Paired swaps in a 64-residue minibinder for a percomorph fish arginine ADP-ribosyltransferase

The target was an NAD(P)(+)--arginine ADP-ribosyltransferase from percomorph fish, an enzyme family that transfers ADP-ribose from NAD to arginine. The site poses a mixed chemical problem. Exposed β-strands offer backbone groups that need partners, and nonpolar patches lie close to both strongly acidic and strongly basic stretches. A binder must therefore cover greasy surface, pair with strands and match charge of both signs within one small footprint.

Target sequence: PWFWFLGCLLVLTSLTKLDKPQIRSNPTQKAKNGFPLDMGEDSVDDMYFGCNKEMMQKVNTEYLKEEQKQNKNAWNTARKFAKDKLIDKKDKDLTELHLQAICVYTADGVYEDFNTAVRTNRSVYGSSFKFHSLHYLLTSAIQILNSNYHCHTTYRRISCSLTGNTCFEIKTCLGAYLKNYSCFSEKEQEVLIPPYEVFKITDKIDGQGKYTKLRDCKVVYVLEIGCTYSFFVSFPCAMLCSPTATTQQPVSKGFS

The acidic stretch of the target includes Asp38, Glu41, Asp42 and Asp45; the basic one includes Arg119, Arg156, Arg157 and Lys213. Nonpolar surface comes from residues such as Phe35, Phe168, Ile193 and Ile201. The starting binder placed four strands and one helix against this site.

Starting binder: MITISLEDDRADDDIFLRIRIRNSSNSSLAAELVRELRRHGVLLRARRRGRDLVLIIDARRRRR

In silico complex, binder last:
Amino acid sequence: PWFWFLGCLLVLTSLTKLDKPQIRSNPTQKAKNGFPLDMGEDSVDDMYFGCNKEMMQKVNTEYLKEEQKQNKNAWNTARKFAKDKLIDKKDKDLTELHLQAICVYTADGVYEDFNTAVRTNRSVYGSSFKFHSLHYLLTSAIQILNSNYHCHTTYRRISCSLTGNTCFEIKTCLGAYLKNYSCFSEKEQEVLIPPYEVFKITDKIDGQGKYTKLRDCKVVYVLEIGCTYSFFVSFPCAMLCSPTATTQQPVSKGFS
Amino acid sequence: MITISLEDDRADDDIFLRIRIRNSSNSSLAAELVRELRRHGVLLRARRRGRDLVLIIDARRRRR
């Protein structure tokens, strides 16, 4: 069994990845030419709804080569790993490049810089942002891996004291279980939560009594789906990327 | 992105946690969380975007 230790000097950190449509409701948005309009002021949290083809084209023709040069060892290692995983890949819509991106992110060397850039560099997306390809490919992979909107309950320490930690229990319905596609460790059973997922806090509980995975938690805040209108098909809560080449306007899909 | 183990955490991963919380559903718990994170000195930023609260948390850095 796995345990969280009460070292309390540091709770493991994970950067939030980057973070629309019906009824009246359909969102979309104004993103133009694949460049997102972002409701998080500083973060790159586009989900690429409505512009997957355009963005994949930009990745292949404009962005990927430079990103591979900037992190050559990570992408070379990921290429070898992805080729091995293609042999028995069960998720048919994942491409080799998706597998490479998952490995680049889940191995050492890149993820810290990536998460920092994604958190703060919205204003330079489309220009000097350094991770267009990795961001798009990971976002696309998460959506492919969880196309059935299966939810996962996950746990994370977020602060600690000498008497115990403050932790999250997070039910993510937009995140994806990485299975054996992670380059870190299969036994970690990792779930990758996209930055556009919105949560609500539904409970605060004593961590000692509920789950053995959280025995070193004094307080657990329970986070669940904050955007549950069942319209994840067209209009999620996050900003939408709309290609300007279409004649259709995004449909407003706010939730209230 | 957040990588969270179903059974274990990544040991030495990211230095910040970014979480979006729809504030309208349980605003008293959200306010309590913000106060607790500030009291522990790990809340770097809280921003409101419409109905969402975006928190940036430095889960690595707390000393008491």
């Amino acid at each position: 069994p796995w345990f969280w230790f009460l070292g309390c000097l540091l709770v493991l950190t994970s950067l939030t990845k980057l973070d629309k449509p019906q009824i009246r409701s359909n969102p979309t948005q104004k993103a133009k030419n694949g460049f997102p309009l972002d409701m998080g002021e500083d973060s790159v949290d586009d989900m690429y709804f409505g512009c997957n083809k355009e963005m994949m084209q930009k990745v292949n023709t404009e962005y990927l080569k430079e990103e591979q040069k900037q992190n050559k060892n990570a992408w070379n290692t990921a290429r070898k790993f992805a080729k091995d995983k293609l042999i028995d890949k069960k998720d048919k819509d994942l491409t080799e490049l998706h597998l490479q991106a998952i490995c680049v992110y889940t191995a050492d060397g890149v993820y810290e810089d990536f998460n920092t850039a994604v958190r703060t560099n919205r204003s330079v997306y489309g220009s000097s942002f350094k991770f267009h390809s990795l961001h798009y490919l990971l976002t696309s992979a998460i959506q492919i891996l969880n196309s059935n909107y299966h939810c996962h309950t996950t746990y994370r320490r977020i602060s600690c004291s000498l008497t115990g930690n403050t932790c999250f229990e997070i039910k993510t319905c937009l995140g994806a279980y990485l299975k054996n596609y992670s380059c870190f460790s299969e036994k970690e059973q990792e779930v990758l939560i996209p930055p556009y997922e919105v949560f609500k806090i539904t409970d605060k509980i004593d961590g000692q009594g509920k789950y053995t995975k959280l025995r070193d938690c004094k307080v657990v805040y329970v986070l669940e789906i904050g955007c549950t209108y069942s319209f994840f098909v067209s209009f999620p809560c996050a900003m939408l990327c709309s290609p300007t080449a279409t004649t259709q306007q995004p449909v407003s899909k706010g939730f209230s | 992105m957040i990588t969270i183990s179903l059974e274990d955490d990544r040991a030495d991963d990211d230095i910040f946690l970014r979480i979006r919380i729809r504030n309208s559903s349980n605003s008293s718990l959200a306010a309590e969380l913000v106060r607790e994170l500030r009291r522990h000195g790990v809340l770097l930023r809280a921003r409101r975007r419409g109905r969402d609260l975006v928190l940036i948390i430095d889960a690595r850095r707390r000393r008491r």

All structures and outcomes here were computed, not measured; they are a model's judgement of each interface. Each round made two swaps in the incumbent, the best design so far, and compared the result with it.

The first round combined N26S and A59I. In the starting binder, Asn26, in the loop before the helix, used its side chain to hydrogen-bond to the backbone of the target's Ile201. Ala59, in the loop after the last strand, only grazed the target's Arg157 and Ile158. For the N26S and A59I variant, the interface with the target was predicted to bind worse, so the starting design remained the incumbent. The model placed neither new side chain reliably. Serine is shorter than asparagine, so loss of the bond to Ile201 is one possible reason.

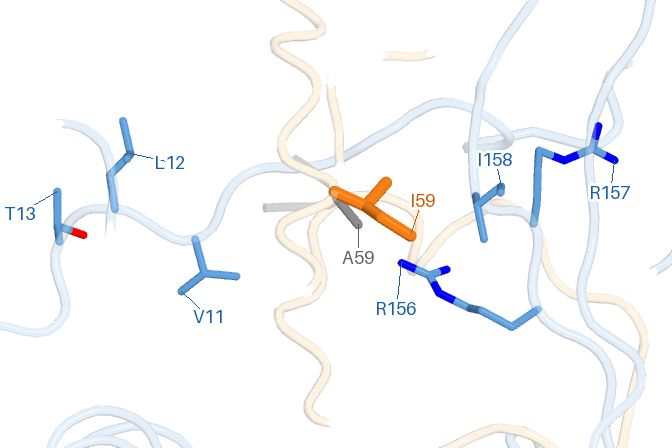
Close-up of A59I, old side chain gray and new one orange, with the target's Val11, Leu12, Thr13, Arg156, Arg157 and Ile158 in blue. Only one of the repeated predictions is pictured each time, with dashes for its possible hydrogen bonds; some don't hold up in repeat predictions, and the text doesn't count them.

The second round combined D13P and H40K. Asp13, in the loop between the first two strands, had no steady contact with the target, while His40, in the helix, packed on the target's Ser159. Probably, D13P and H40K left the binder binding the target far more tightly, by the model's prediction, and this design became the incumbent. Pro13 packed on the target's Tyr111, and its backbone hydrogen-bonded to Arg156. The Lys40 side chain hydrogen-bonded to the backbone of Gly164. The pose shifted, and the binder's Glu7 gained a salt bridge with the target's Lys213. Lysine's longer reach may have helped at position 40, but the two swaps were not separated.

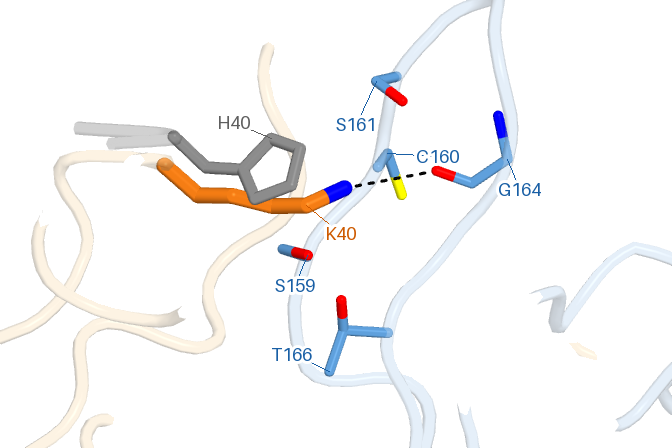
Close-up of H40K with the target's Ser159, Cys160, Ser161, Gly164 and Thr166.

The third round combined L29F and V54L. Leu29, in the helix, packed on the target's Ile201 and Asp203; Val54, in the last strand, made no steady contact. Bearing the L29F and V54L substitutions, the binder was predicted to bind the target far less strongly, and the incumbent stayed. No reliable position emerged for either new side chain. Phenylalanine is larger than leucine and may have fitted poorly beside Ile201.

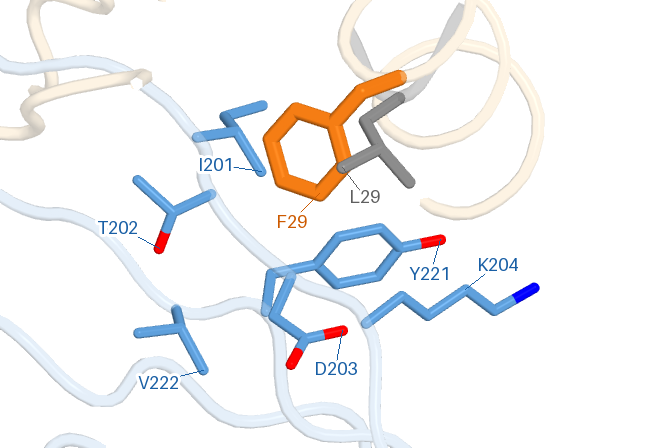
Close-up of L29F, the variant laid onto the earlier design's pose, with the target's Ile201, Thr202, Asp203, Lys204, Tyr221 and Val222.

The fourth round combined T3A and L6F. Thr3, in the first strand, packed on the target's Glu190. Leu6, in the loop that follows, made only marginal contact with the target's Thr154, Tyr155 and Lys213. Once T3A and L6F were introduced, the interaction between this binder and the target was predicted to persist almost unaltered, and the incumbent stayed. Ala3 made only slight contact with Val191 and Leu192, whereas Phe6 packed on His152, Thr153, Thr154, Gln189 and Val191. The pose also shifted. The larger aromatic side chain may have made up for what the smaller alanine gave away.

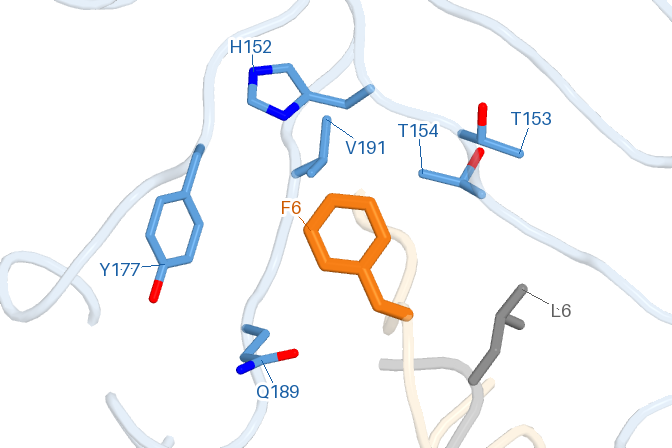
Close-up of L6F, the old binder laid onto the new pose, with the target's His152, Thr153, Thr154, Tyr177, Gln189 and Val191.

The fifth round combined M1L and R47K. Met1 packed on the target's Tyr105, Phe114, Ile142, Leu192 and Pro195, and its backbone hydrogen-bonded to Tyr105 and Asn115. Arg47, in the third strand, lay at the margin of Met39 and Glu41. M1L with R47K: about no change in predicted binding, and the incumbent stayed. Leu1 kept only Pro195. Lys47 packed on Asp38 and formed a salt bridge with Asp42, while the binder's Arg45 gained one with Asp38. These new charge pairs may have offset the contacts lost at position 1.

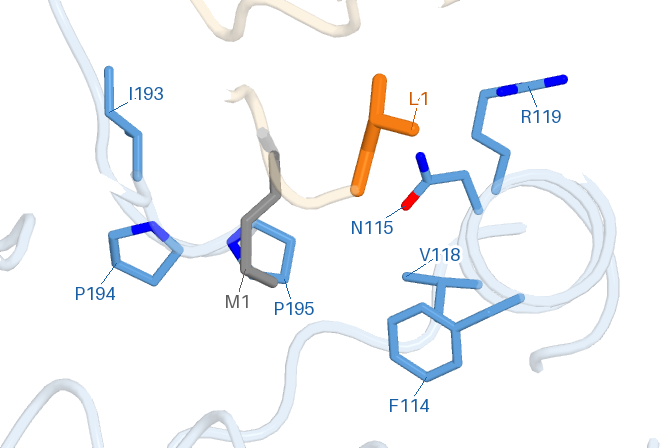
Close-up of M1L with the target's Phe114, Asn115, Val118, Arg119, Ile193, Pro194 and Pro195.

The sixth round combined R51G and A59K. Arg51, in the loop between the last two strands, had no steady contact. The backbone of Ala59 hydrogen-bonded to the target's Arg156. For the R51G and A59K variant, the interface with the target was predicted to bind worse, and the incumbent stayed. Gly51 also made no steady contact. The Lys59 side chain hydrogen-bonded to the backbone of Arg157 but sat close to Arg156, and repulsion between these like charges is a likely cost. The binder's Asp8 and Arg10 gained salt bridges with Arg157 and Glu190, which evidently did not compensate in the model.

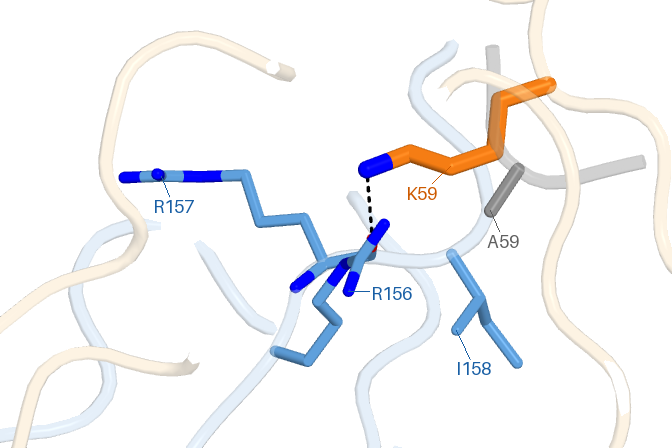
Close-up of A59K with the target's Arg156, Arg157 and Ile158.

The seventh round combined D12N and K40Y. Asp12, in the loop between the first two strands, packed on the target's Arg156 and formed a salt bridge with Arg157. Lys40 held the backbone of Gly164 through its side chain. Probably, D12N and K40Y left the binder binding the target far less tightly, by the model's prediction, and the incumbent stayed. Neither new side chain was placed reliably, so the contacts could not explain the loss. Tyrosine is bulky and lacks lysine's charge, which may have made it a poor replacement at position 40.

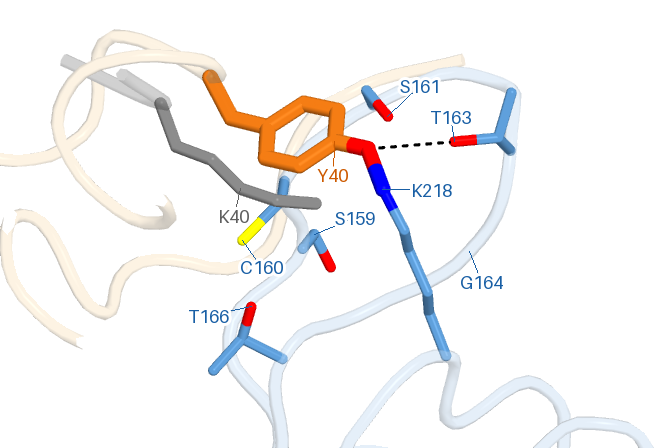
Close-up of K40Y with the target's Ser159, Cys160, Ser161, Thr163, Gly164, Thr166 and Lys218.

The eighth round combined I15L and I21W. Ile15, at the end of the same loop, packed on the target's Tyr111, and Ile21, in the second strand, packed on Ile201. Bearing the I15L and I21W substitutions, the binder was predicted to bind the target with about unchanged strength, and the incumbent stayed. Leu15 packed on Arg156 and Phe168, and Trp21 on Phe35, in a shifted pose. Both swaps kept a nonpolar side chain, which may be why the model tolerated them.

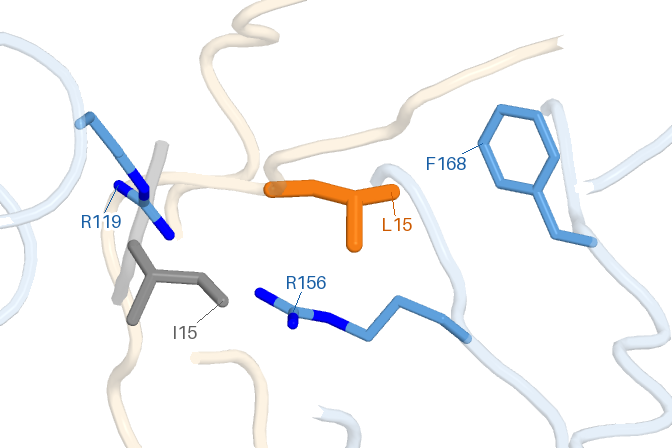
Close-up of I15L, the old binder laid onto the new pose, with the target's Arg119, Arg156 and Phe168.

The ninth round combined I4M and R18Q. Ile4, in the first strand, only brushed the target's Glu190. Arg18, in the second strand, hydrogen-bonded to Ser43, packed on it, and reached the backbone of Pro195 with its side chain. Once I4M and R18Q were introduced, the interaction between this binder and the target was predicted to strengthen, and this design became the incumbent. Met4 packed on Thr154, Tyr155, Arg156, Ile170 and Ile193, and its backbone paired with that of Val191. Gln18 kept the bond to Ser43 and packed on Arg119. Methionine's long nonpolar side chain probably suited the ground around Ile170 and Ile193, though R18Q may have contributed.

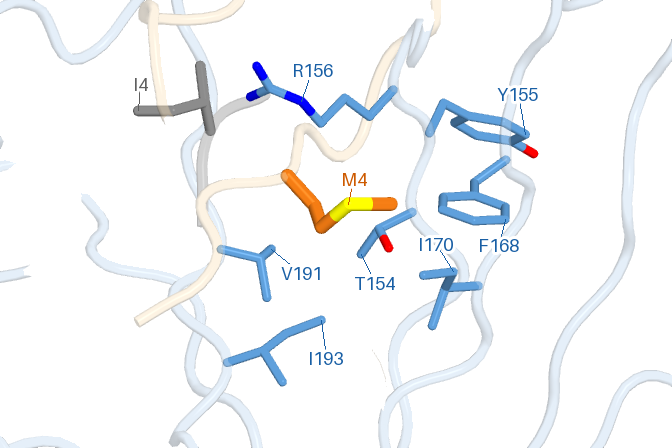
Close-up of I4M, the old binder laid onto the new pose, with the target's Thr154, Tyr155, Arg156, Phe168, Ile170, Val191 and Ile193.

The tenth round combined L29V and L37H. In the helix, Leu29 packed on the target's Ile201 and Asp203, and Leu37 on Ile158. L29V with L37H: a much worse binder, as predicted, and the incumbent stayed. The model gave no dependable position for either new side chain. Both swaps reduced nonpolar surface on the helix, which is a plausible cause.

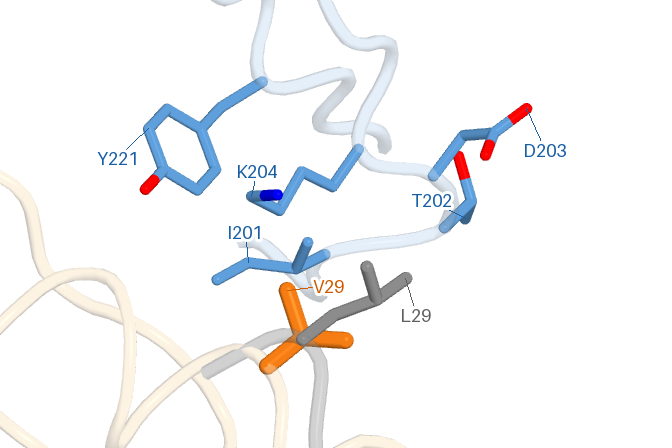
Close-up of L29V with the target's Ile201, Thr202, Asp203, Lys204 and Tyr221.

The eleventh round combined D8P and D12S. Asp8 packed on the target's Tyr155, Lys213 and Leu214, its backbone hydrogen-bonded to Arg157, and its side chain bonded to the backbone of Leu214. Asp12 packed on Arg156 and used its side chain to hold the backbone of Arg157. For the D8P and D12S variant, the interface with the target was predicted to bind better, and this design became the incumbent. Pro8 kept the packing and its backbone bond, and Ser12 kept its packing on Arg156, but both side-chain hydrogen bonds were gone. The contacts therefore did not explain the gain.

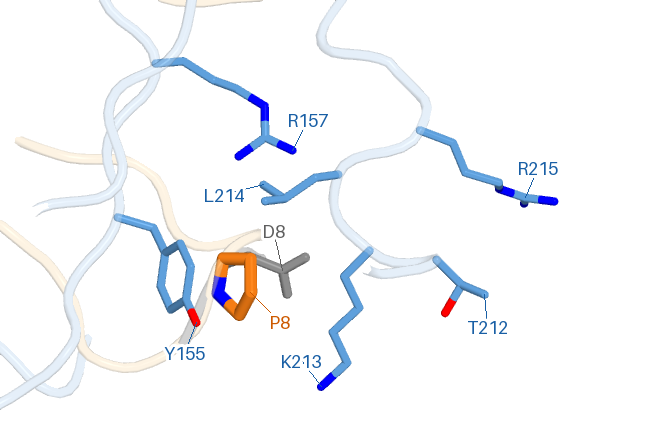
Close-up of D8P with the target's Tyr155, Arg157, Thr212, Lys213, Leu214 and Arg215.

The twelfth round combined E7R and R20K. Glu7 formed a salt bridge with the target's Lys213. Arg20, in the second strand, formed one with Asp45, packed on Val198 and paired its backbone with that of Phe199. Probably, E7R and R20K left the binder binding the target about as tightly, by the model's prediction, and the incumbent stayed. Arg7 packed on Gln189 instead. Lys20 kept all of arginine's contacts and added a side-chain bond to the backbone of Pro195, consistent with either positive side chain serving opposite Asp45.

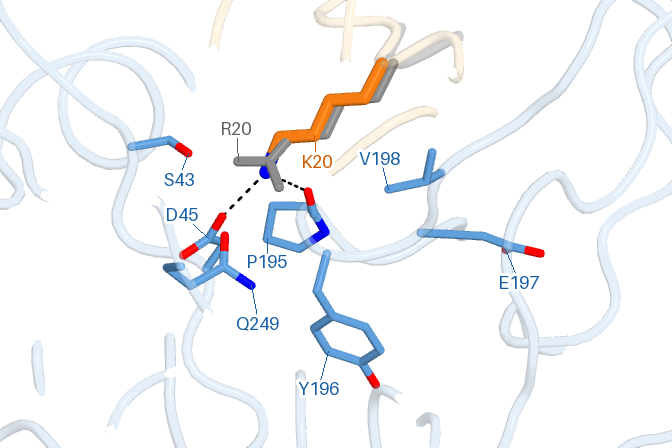
Close-up of R20K with the target's Ser43, Asp45, Pro195, Tyr196, Glu197, Val198 and Gln249.

The thirteenth round combined L6A and E7R. Leu6 packed on the target's His152, Tyr177, Gln189 and Val191, and its backbone paired with that of Gln189; Glu7 held Lys213. Bearing the L6A and E7R substitutions, the binder was predicted to bind the target less strongly, and the incumbent stayed. Ala6 kept only the backbone pairing. Arg7 packed on Gln189 and hydrogen-bonded through its side chain to the backbone of Lys187. Because E7R had made little difference alongside R20K, the loss of leucine's nonpolar bulk is the likelier cause.

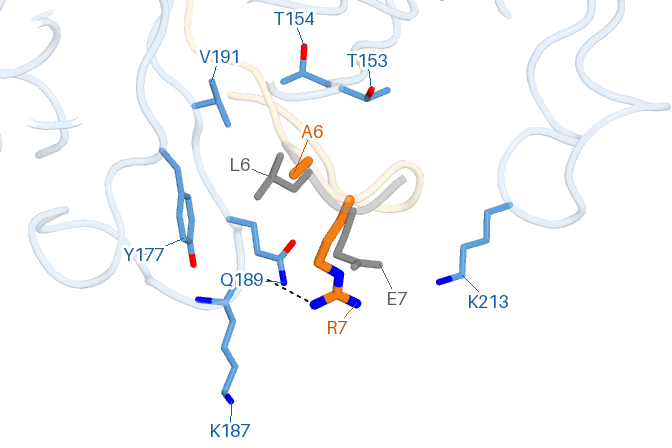
Close-up of L6A and E7R with the target's Thr153, Thr154, Tyr177, Lys187, Gln189, Val191 and Lys213.

The fourteenth round combined S25G and R49E. Ser25, in the loop before the helix, had no steady contact. Arg49, in the third strand, sat at the edge of the target's acidic stretch, lightly touching residues from Asp38 to Asp45. Once S25G and R49E were introduced, the interaction between this binder and the target was predicted to weaken, and the incumbent stayed. Gly25 touched nothing steadily. Glu49 packed on Gly40 and Glu41 and bonded to the backbone of Asp42, but also brought a like charge close to Asp42. That repulsion probably counted against it.

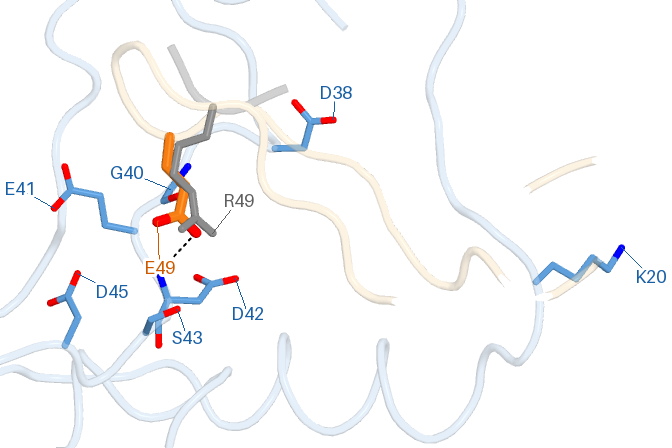
Close-up of R49E with the target's Lys20, Asp38, Gly40, Glu41, Asp42, Ser43 and Asp45.

The fifteenth round combined Q18E and R22Y. Gln18 hydrogen-bonded to the target's Ser43 and packed on Arg119. Arg22, in the second strand, packed on Val198 and paired its backbone with that of Phe199. Q18E with R22Y: about no change in predicted binding, and the incumbent stayed. Glu18 kept both of glutamine's contacts, and Tyr22 kept the backbone pairing but not the packing on Val198. The retained contacts may explain the small effect, although the pose shifted and the binder's Val34 and Ala46 lost their packing on Phe35.

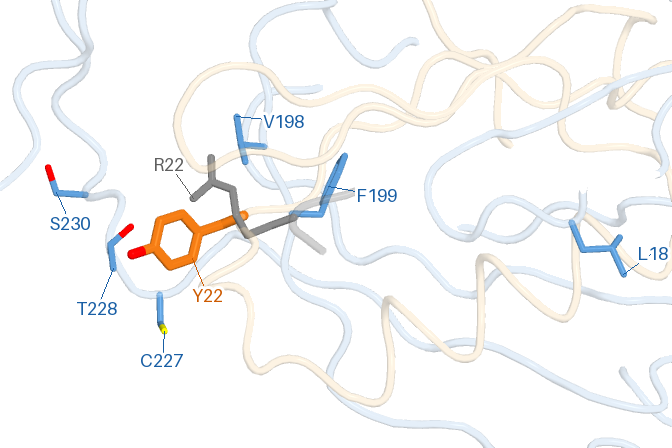
Close-up of R22Y with the target's Leu18, Val198, Phe199, Cys227, Thr228 and Ser230.

The best design overall was therefore the one from the eleventh round, carrying I4M, D8P, D12S, D13P, R18Q and H40K. It was predicted to bind far better than the starting binder.

Final binder: MITMSLEPDRASPDIFLQIRIRNSSNSSLAAELVRELRRKGVLLRARRRGRDLVLIIDARRRRR

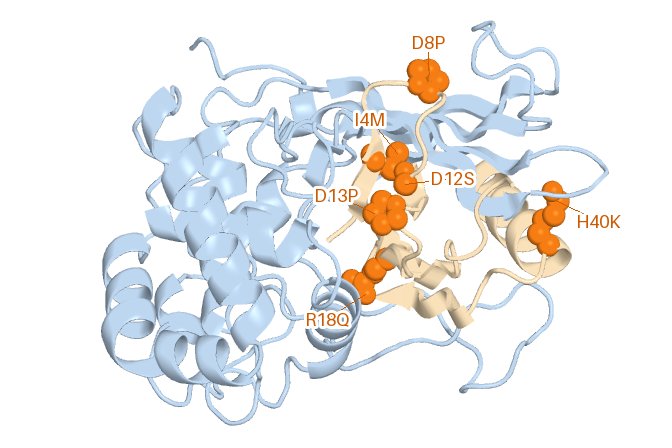
The whole final complex, target pale blue and binder pale orange, with the side chains that differ from the start shown as orange spheres.

For this target, the predictions favor a binder whose first strand pairs with the target's backbone from Gln189 to Ile193 and carries nonpolar side chains. Methionine looked well suited to position 4, and a sizeable nonpolar residue to position 6, where leucine or phenylalanine served better than alanine appeared to. On the helix, leucine is the safer choice at positions 29 and 37, facing Ile201 and Ile158; both replacements at 29 accompanied large predicted losses, though never alone. Position 40 appears to want lysine, which reaches the backbone of Gly164.

Charge should follow the target. Positive side chains suit positions 20, 47 and 49, near the acidic stretch, and an acid at 49 is best avoided. Near Arg156, an added lysine at position 59 looks unfavorable. In the loop between the first two strands, prolines at 8 and 13 and serine at 12 belonged to the designs predicted to improve, but their separate shares are unknown. Positions 7, 15, 18, 21 and 22 appeared more forgiving in the swaps tried, and leave room for further variation.